Point mutations at the interface of a minibinder with a DUF5082 domain-containing protein

The target was a DUF5082 domain-containing protein from Butyrivibrio, and the sequence used may represent a single domain of it.

Target sequence: MSRIGDCRRKIEKIREDIRAMREKQTVIDGYIRQIETQKDTLDGIDLSRAGEWIGVNEQNAVKAKNVCVFRMDGAKGECTRLRSAIDKMIREAESQISELEAEIERIEEEERRAREREREREREQS

Starting minibinder, 75 residues: MIKLIDKDEGARVYEVEEDGLVFLALVFPSGSAYAALTEDSSSPSVFLNYSDLDDPEEAAREVAREAARKIKARR

The site was a helical surface formed by two stretches of the target, Lys13 to Lys24 and Arg81 to Gln96. It combined nonpolar residues, including Met21, Ala85 and Met89, with charged ones such as Asp17, Lys24 and Lys88. The starting binder met this surface with its β-strands and adjoining loops. All structures and outcomes described here were computed predictions, with no binding measurements to support them. Each round mutated the baseline, meaning the best design up to that point, and was judged against it.

1. Mutating binder Ser30 to Glu and Thr38 to Gln was predicted to destabilize the complex severely. Ser30, in a loop, had rested against target Lys13, hydrogen-bonding to it through the backbone, and had also hydrogen-bonded to target Asp17. Thr38 had only grazed target Arg81 and Leu82. The variant could not be placed reliably on the target, so its contacts were unknown. A glutamate beside Asp17 may have been repelled, but the two mutations were not tested separately. Both were discarded.

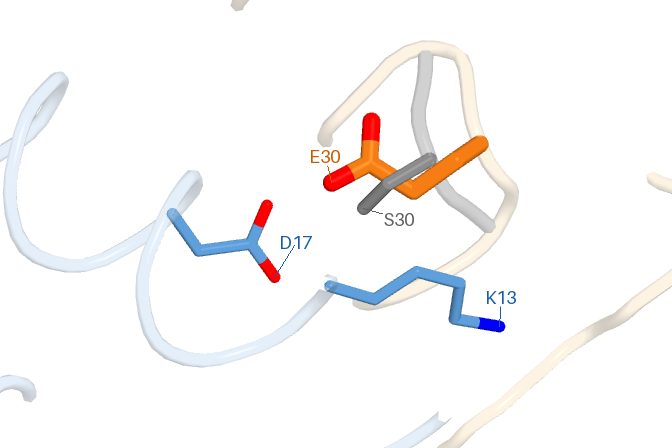
Binder Ser30 to Glu, with the variant overlaid on the earlier pose, showing the old side chain in gray, the new one in orange, and target Lys13 and Asp17 in blue. Dashes in these pictures mark polar contacts in a single prediction; the text follows the consensus of the predictions, so the two can differ.

2. Changing binder Ser41 to Trp was predicted to destabilize the complex. This loop serine had lain just within reach of target Lys88, and the tryptophan made only glancing contact with target Ser84 and Lys88. A large ring left with so little to pack against may have been a liability, although the contacts gave no firm explanation. The starting design remained the baseline.

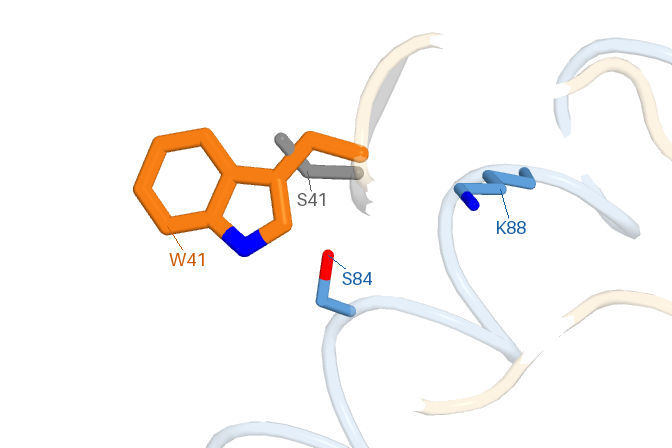
Binder Ser41 to Trp, shown with target Ser84 and Lys88.

3. Replacement of binder Phe47 with Tyr was predicted to stabilize the complex. Both rings, on the fifth strand, lay against target Glu92 and Gln96, while elsewhere the backbone hydrogen bond between binder Ser30 and target Lys13 disappeared. Tyrosine retains the aromatic surface and adds a hydroxyl, which plausibly suited these polar neighbours, though no new hydrogen bond appeared to confirm this. Tyr47 entered the baseline.

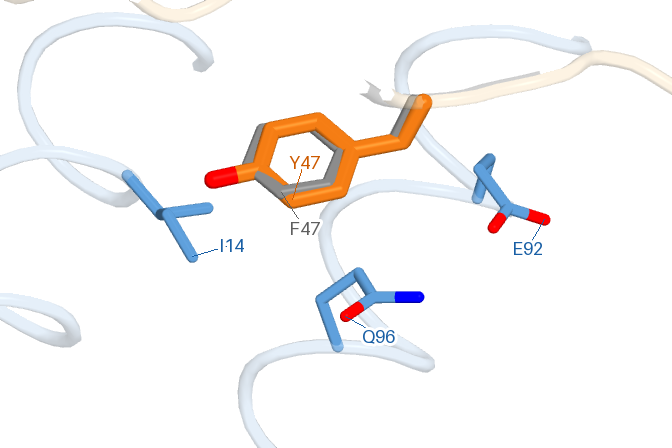
Binder Phe47 to Tyr, shown with target Ile14, Glu92 and Gln96.

4. With binder Ala36 mutated to Tyr, the complex was predicted to be far less stable. The alanine, on the fourth strand, had fitted against target Ala85, Lys88 and Met89, whereas the variant yielded no dependable binding arrangement. The strand probably approached the helix too closely here to admit an aromatic ring in place of a methyl group. Ala36 was kept.

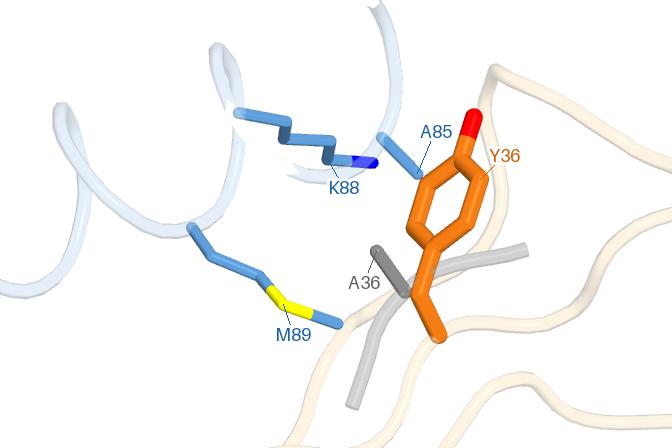
Binder Ala36 to Tyr, with target Ala85, Lys88 and Met89.

5. The mutation of binder Glu9 to Pro was predicted to be destabilizing. Neither residue made persistent contact with the target, so the interface did not account for the result. Proline restricts the backbone and might have strained the loop next to binder Asp8, a salt-bridge partner of target Lys24. The mutation was dropped.

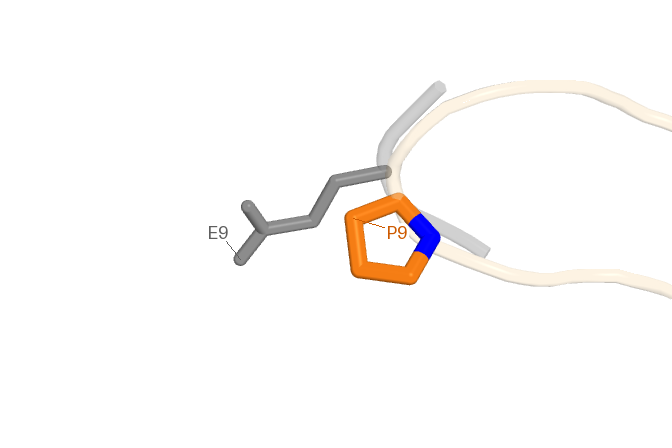
Binder Glu9 to Pro, with no target residue near enough to be drawn.

6. Mutating binder Ser45 to Ala stabilized the complex in the prediction. The loop serine had sat against target Lys88 and Glu92, and the alanine instead met Lys88 and Met89. A hydrogen bond from binder Ser43 to target Lys88 was lost. The result suggested that a small nonpolar side chain matched the methionine and the hydrocarbon portion of the lysine better than a hydroxyl did. Ala45 was carried forward alongside Tyr47.

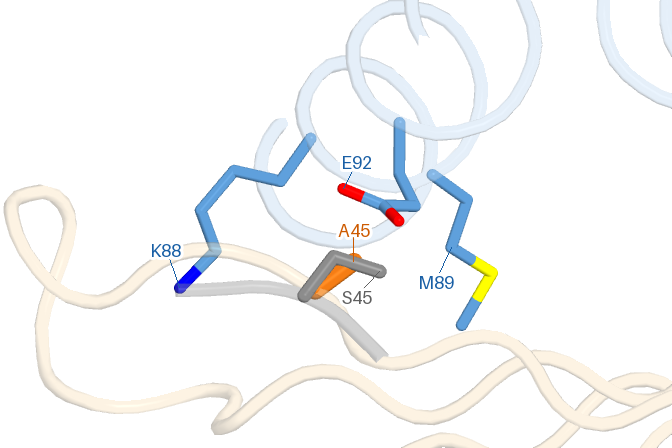
Binder Ser45 to Ala, with target Lys88, Met89 and Glu92.

7. For binder Phe28 to Lys, a large destabilization was predicted. From the third strand, the phenyl ring had covered target Asp17, Ala20 and Met21. The variant adopted a different pose, in which the lysine formed a salt bridge with target Glu78. The ring therefore seemed to help hold the original orientation, and the new ion pair did not make up for its loss. The baseline retained Phe28.

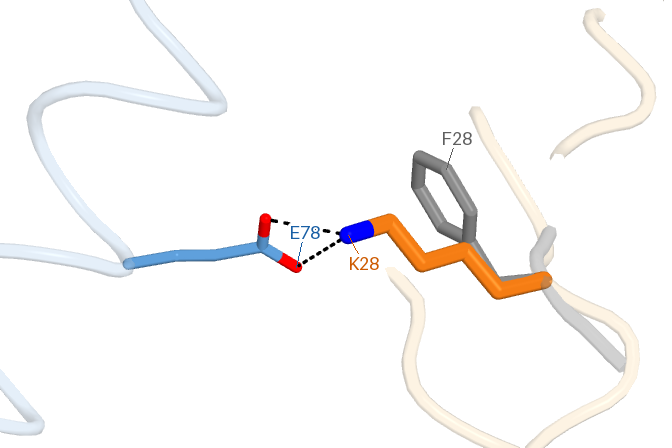
Binder Phe28 to Lys, with the old binder overlaid on the new pose and target Glu78 drawn.

8. Changing binder Phe28 to His was predicted to destabilize the complex greatly. No trustworthy pose emerged to replace the one in which phenylalanine had met target Asp17, Ala20 and Met21. Histidine is aromatic but smaller and more polar. Taken with the lysine result, this implied that the position needed a broad hydrophobic face, and that a ring alone was insufficient. Phe28 again stayed.

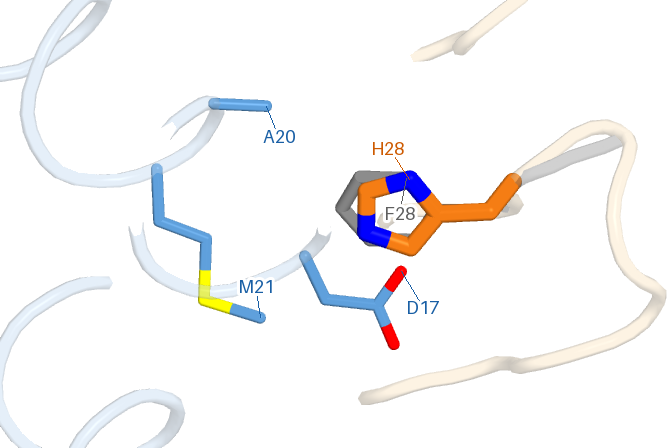
Binder Phe28 to His, with the variant overlaid on the earlier pose beside target Asp17, Ala20 and Met21.

9. Mutation of binder Ala36 to Met was predicted to be strongly destabilizing. Methionine still touched target Ala85 and Lys88 but lacked the alanine's contact with Met89. Binder Leu24 parted from target Ala85, and binder Leu37 and Ser43 lost backbone hydrogen bonds to target Lys88. New contacts from binder Ser30 and Asn49 to target Lys13 did not compensate. Since a flexible chain had fared poorly here, as had a rigid ring, bulk was the likely problem. Alanine was retained.

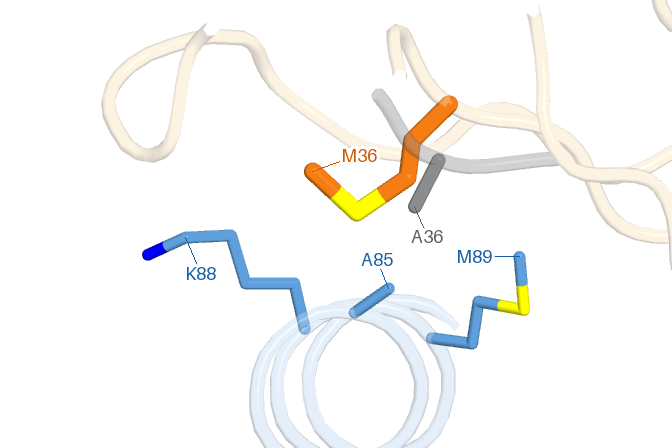
Binder Ala36 to Met, with target Ala85, Lys88 and Met89.

10. Together, the binder mutations Ala11 to Ser and Thr38 to Ser were predicted to stabilize the complex. On the second strand, Ala11 had scarcely reached target Lys24, whereas Ser11 hydrogen-bonded to it. Binder residue 38 only brushed target Arg81 in either form. Elsewhere, binder Ser30 and Asn49 gained hydrogen bonds to target Lys13, the former through the backbone, and binder Tyr47 reached target Ile14. Binder Leu24 and Ala36 lost contact with target Met89, and binder Leu37 lost its backbone bond to target Lys88. The new bond to Lys24 was a plausible contributor, but neither mutation could be credited alone. Both joined the baseline.

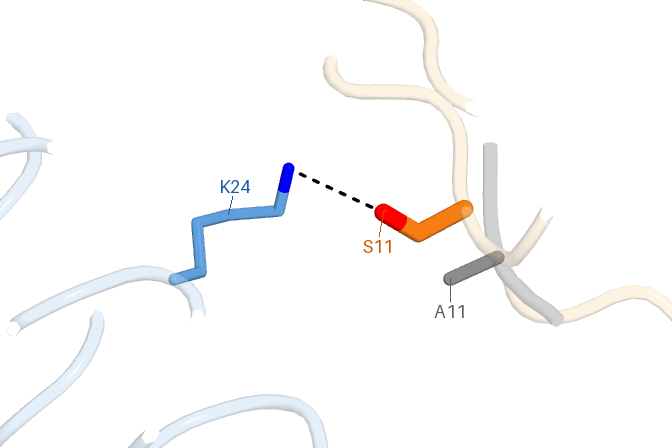
Binder Ala11 to Ser, shown with target Lys24.

11. Changing binder Asn49 to Asp left the predicted stability essentially unchanged. A hydrogen bond from this fifth-strand residue to target Lys13 became a salt bridge. The added attraction may have been offset by the cost of drawing a charged group partly out of water. Asn49 remained in the baseline.

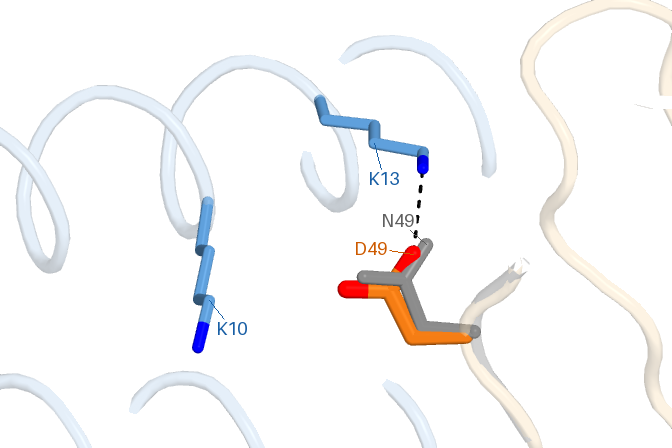
Binder Asn49 to Asp, with target Lys10 and Lys13.

12. The mutation of binder Gly10 to Arg was predicted neither to stabilize nor to destabilize the complex appreciably. The loop glycine had made no lasting contact, while arginine lay against target Ala20 and formed a salt bridge with target Glu23. Ordering a long, flexible side chain perhaps cost about as much as these contacts returned. The mutation was not adopted.

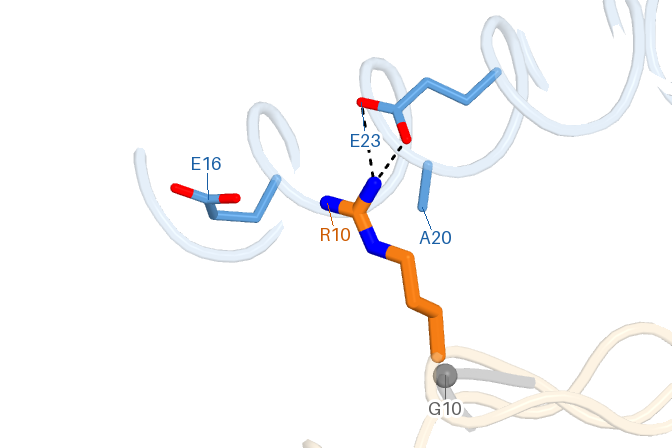
Binder Gly10 to Arg, with target Glu16, Ala20 and Glu23.

13. Mutating binder Asp8 to Tyr had little effect on predicted stability. The first-strand aspartate had formed a salt bridge with target Lys24, which the tyrosine merely skimmed, and the hydrogen bond from binder Ser11 to that lysine also vanished. These polar contacts thus appeared to contribute little on balance, a further reason for caution in attributing the gain in round 10 to Ser11. Asp8 was kept.

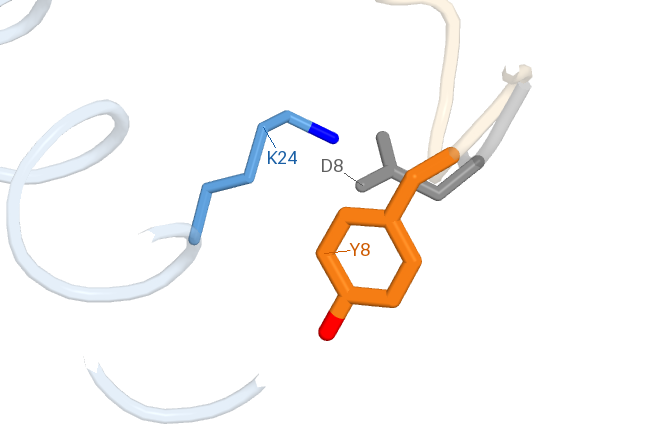
Binder Asp8 to Tyr, shown with target Lys24.

14. Reverting binder Ser38 to Thr and Ala45 to Ser was predicted to destabilize the complex markedly. Thr38 remained peripheral, lightly touching target Ala85 as well as Arg81. Ser45 kept the contact with target Lys88 but lost that with Met89. The decline came even though binder Leu24 and Ala36 regained target Met89 and binder Leu37 recovered its backbone bond to target Lys88. A preference for alanine at position 45 agreed with round 6, but the threonine may have shared the responsibility. The baseline stood.

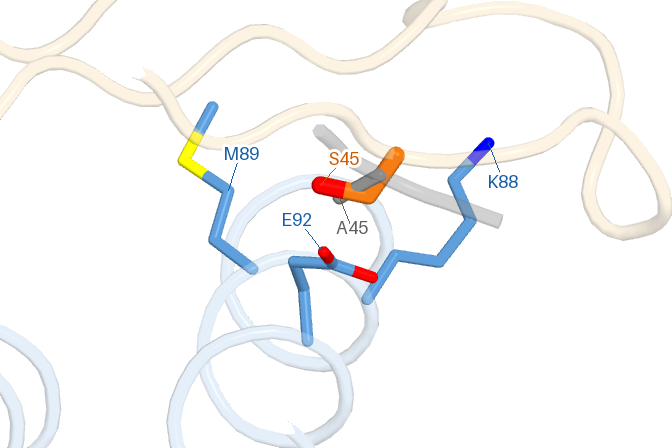
Binder Ala45 to Ser, with target Lys88, Met89 and Glu92.

15. For binder Tyr34 to Ile, the prediction was a less stable complex. The tyrosine, on the fourth strand, had hydrogen-bonded to target Asp17 and spread across Asp17, Met21, Met89 and Ala93, of which isoleucine reached only Met89. Nearby, binder Ser30 gained a hydrogen bond to target Asp17, and binder Ala36 and Ala45 met target Met89 and Glu92, respectively, while binder Leu24 and Ala36 lost target Ala85. Hydrophobicity alone apparently could not replace the tyrosine's reach and hydroxyl. Tyr34 was retained.

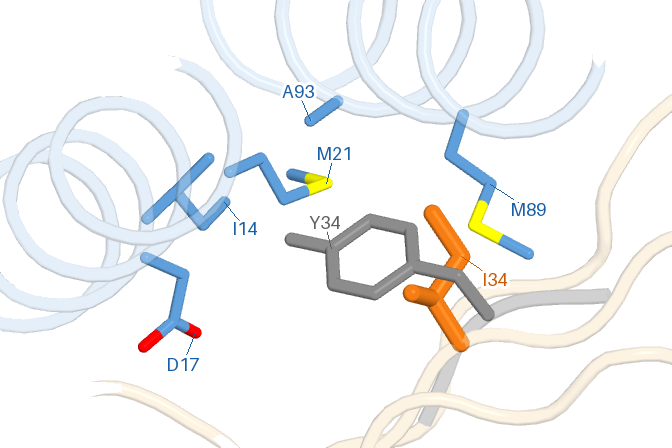
Binder Tyr34 to Ile, with target Ile14, Asp17, Met21, Met89 and Ala93.

16. The combination of binder Leu26 to Ala and Ser41 to Asp was predicted to destabilize the complex. Leu26, on the third strand, had spanned target Met21 and Met89, whereas alanine touched only Met89. Binder residue 41 stayed at the fringe of target Lys88. Binder Tyr47 exchanged target Ile14 for Glu92, binder Asn49 lost its hydrogen bond to target Lys13, and binder Ser30 gained one to target Asp17. Reduced packing against the methionines was a reasonable explanation, although an effect of Asp41 could not be excluded. Neither mutation was kept.

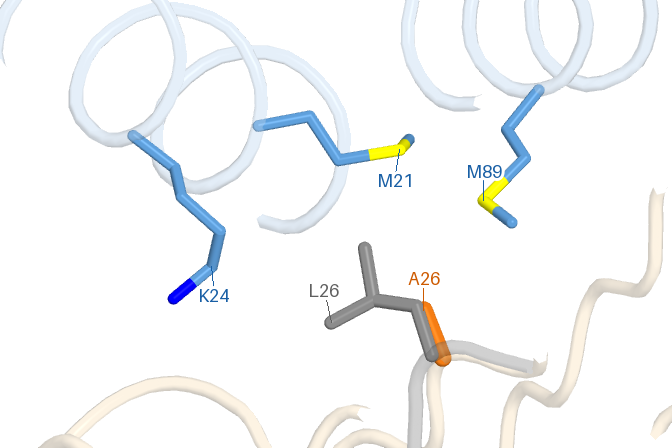
Binder Leu26 to Ala, with target Met21, Lys24 and Met89.

The best design overall was the baseline established in round 10, which carried Ala11 to Ser, Thr38 to Ser, Ser45 to Ala and Phe47 to Tyr. Its complex was predicted to be far more stable than that of the starting design, and its interface was modelled with confidence.

Final sequence: MIKLIDKDEGSRVYEVEEDGLVFLALVFPSGSAYAALSEDSSSPAVYLNYSDLDDPEEAAREVAREAARKIKARR

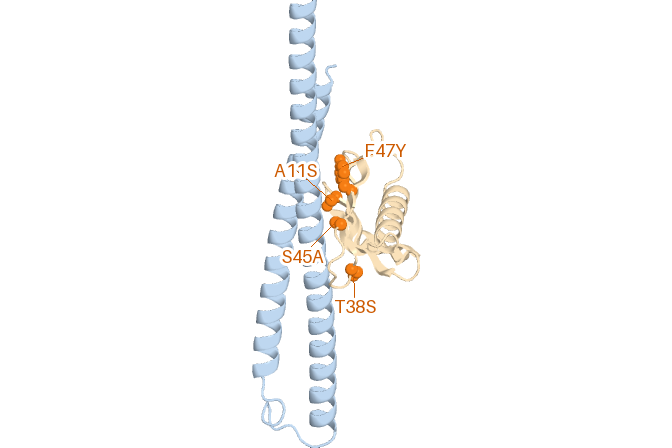
The whole final complex, with the target in pale blue, the binder in pale orange, and side chains that differ from the start as orange spheres.

Against this target, the predictions favored a binder whose strands laid hydrophobic side chains over the region around target Met21 and Met89. Binder position 28 called for a large nonpolar ring, and position 34 for a tyrosine able both to cover the methionines and to hydrogen-bond to target Asp17. Leucine appeared useful at binder position 26, though it was changed only as part of a pair, and binder Leu24, never varied, extended the packing to target Leu82 and Ala85. Beside target Lys88, alanine was preferred at binder positions 36 and 45. At binder position 47, which finally lay against target Ile14 and Gln96, tyrosine was favored over phenylalanine, and serines at binder positions 11 and 38 were favored as a pair.

The predictions argued against bulk at binder position 36, a charged or polar residue at 28, isoleucine at 34, proline at 9 and tryptophan at 41. With less certainty, they also disfavored an acidic side chain at binder position 30, next to target Asp17. Adding or removing salt bridges at the edge of the site made little difference to predicted stability, whereas the predicted gains came from conservative mutations that left the central hydrophobic residues in place.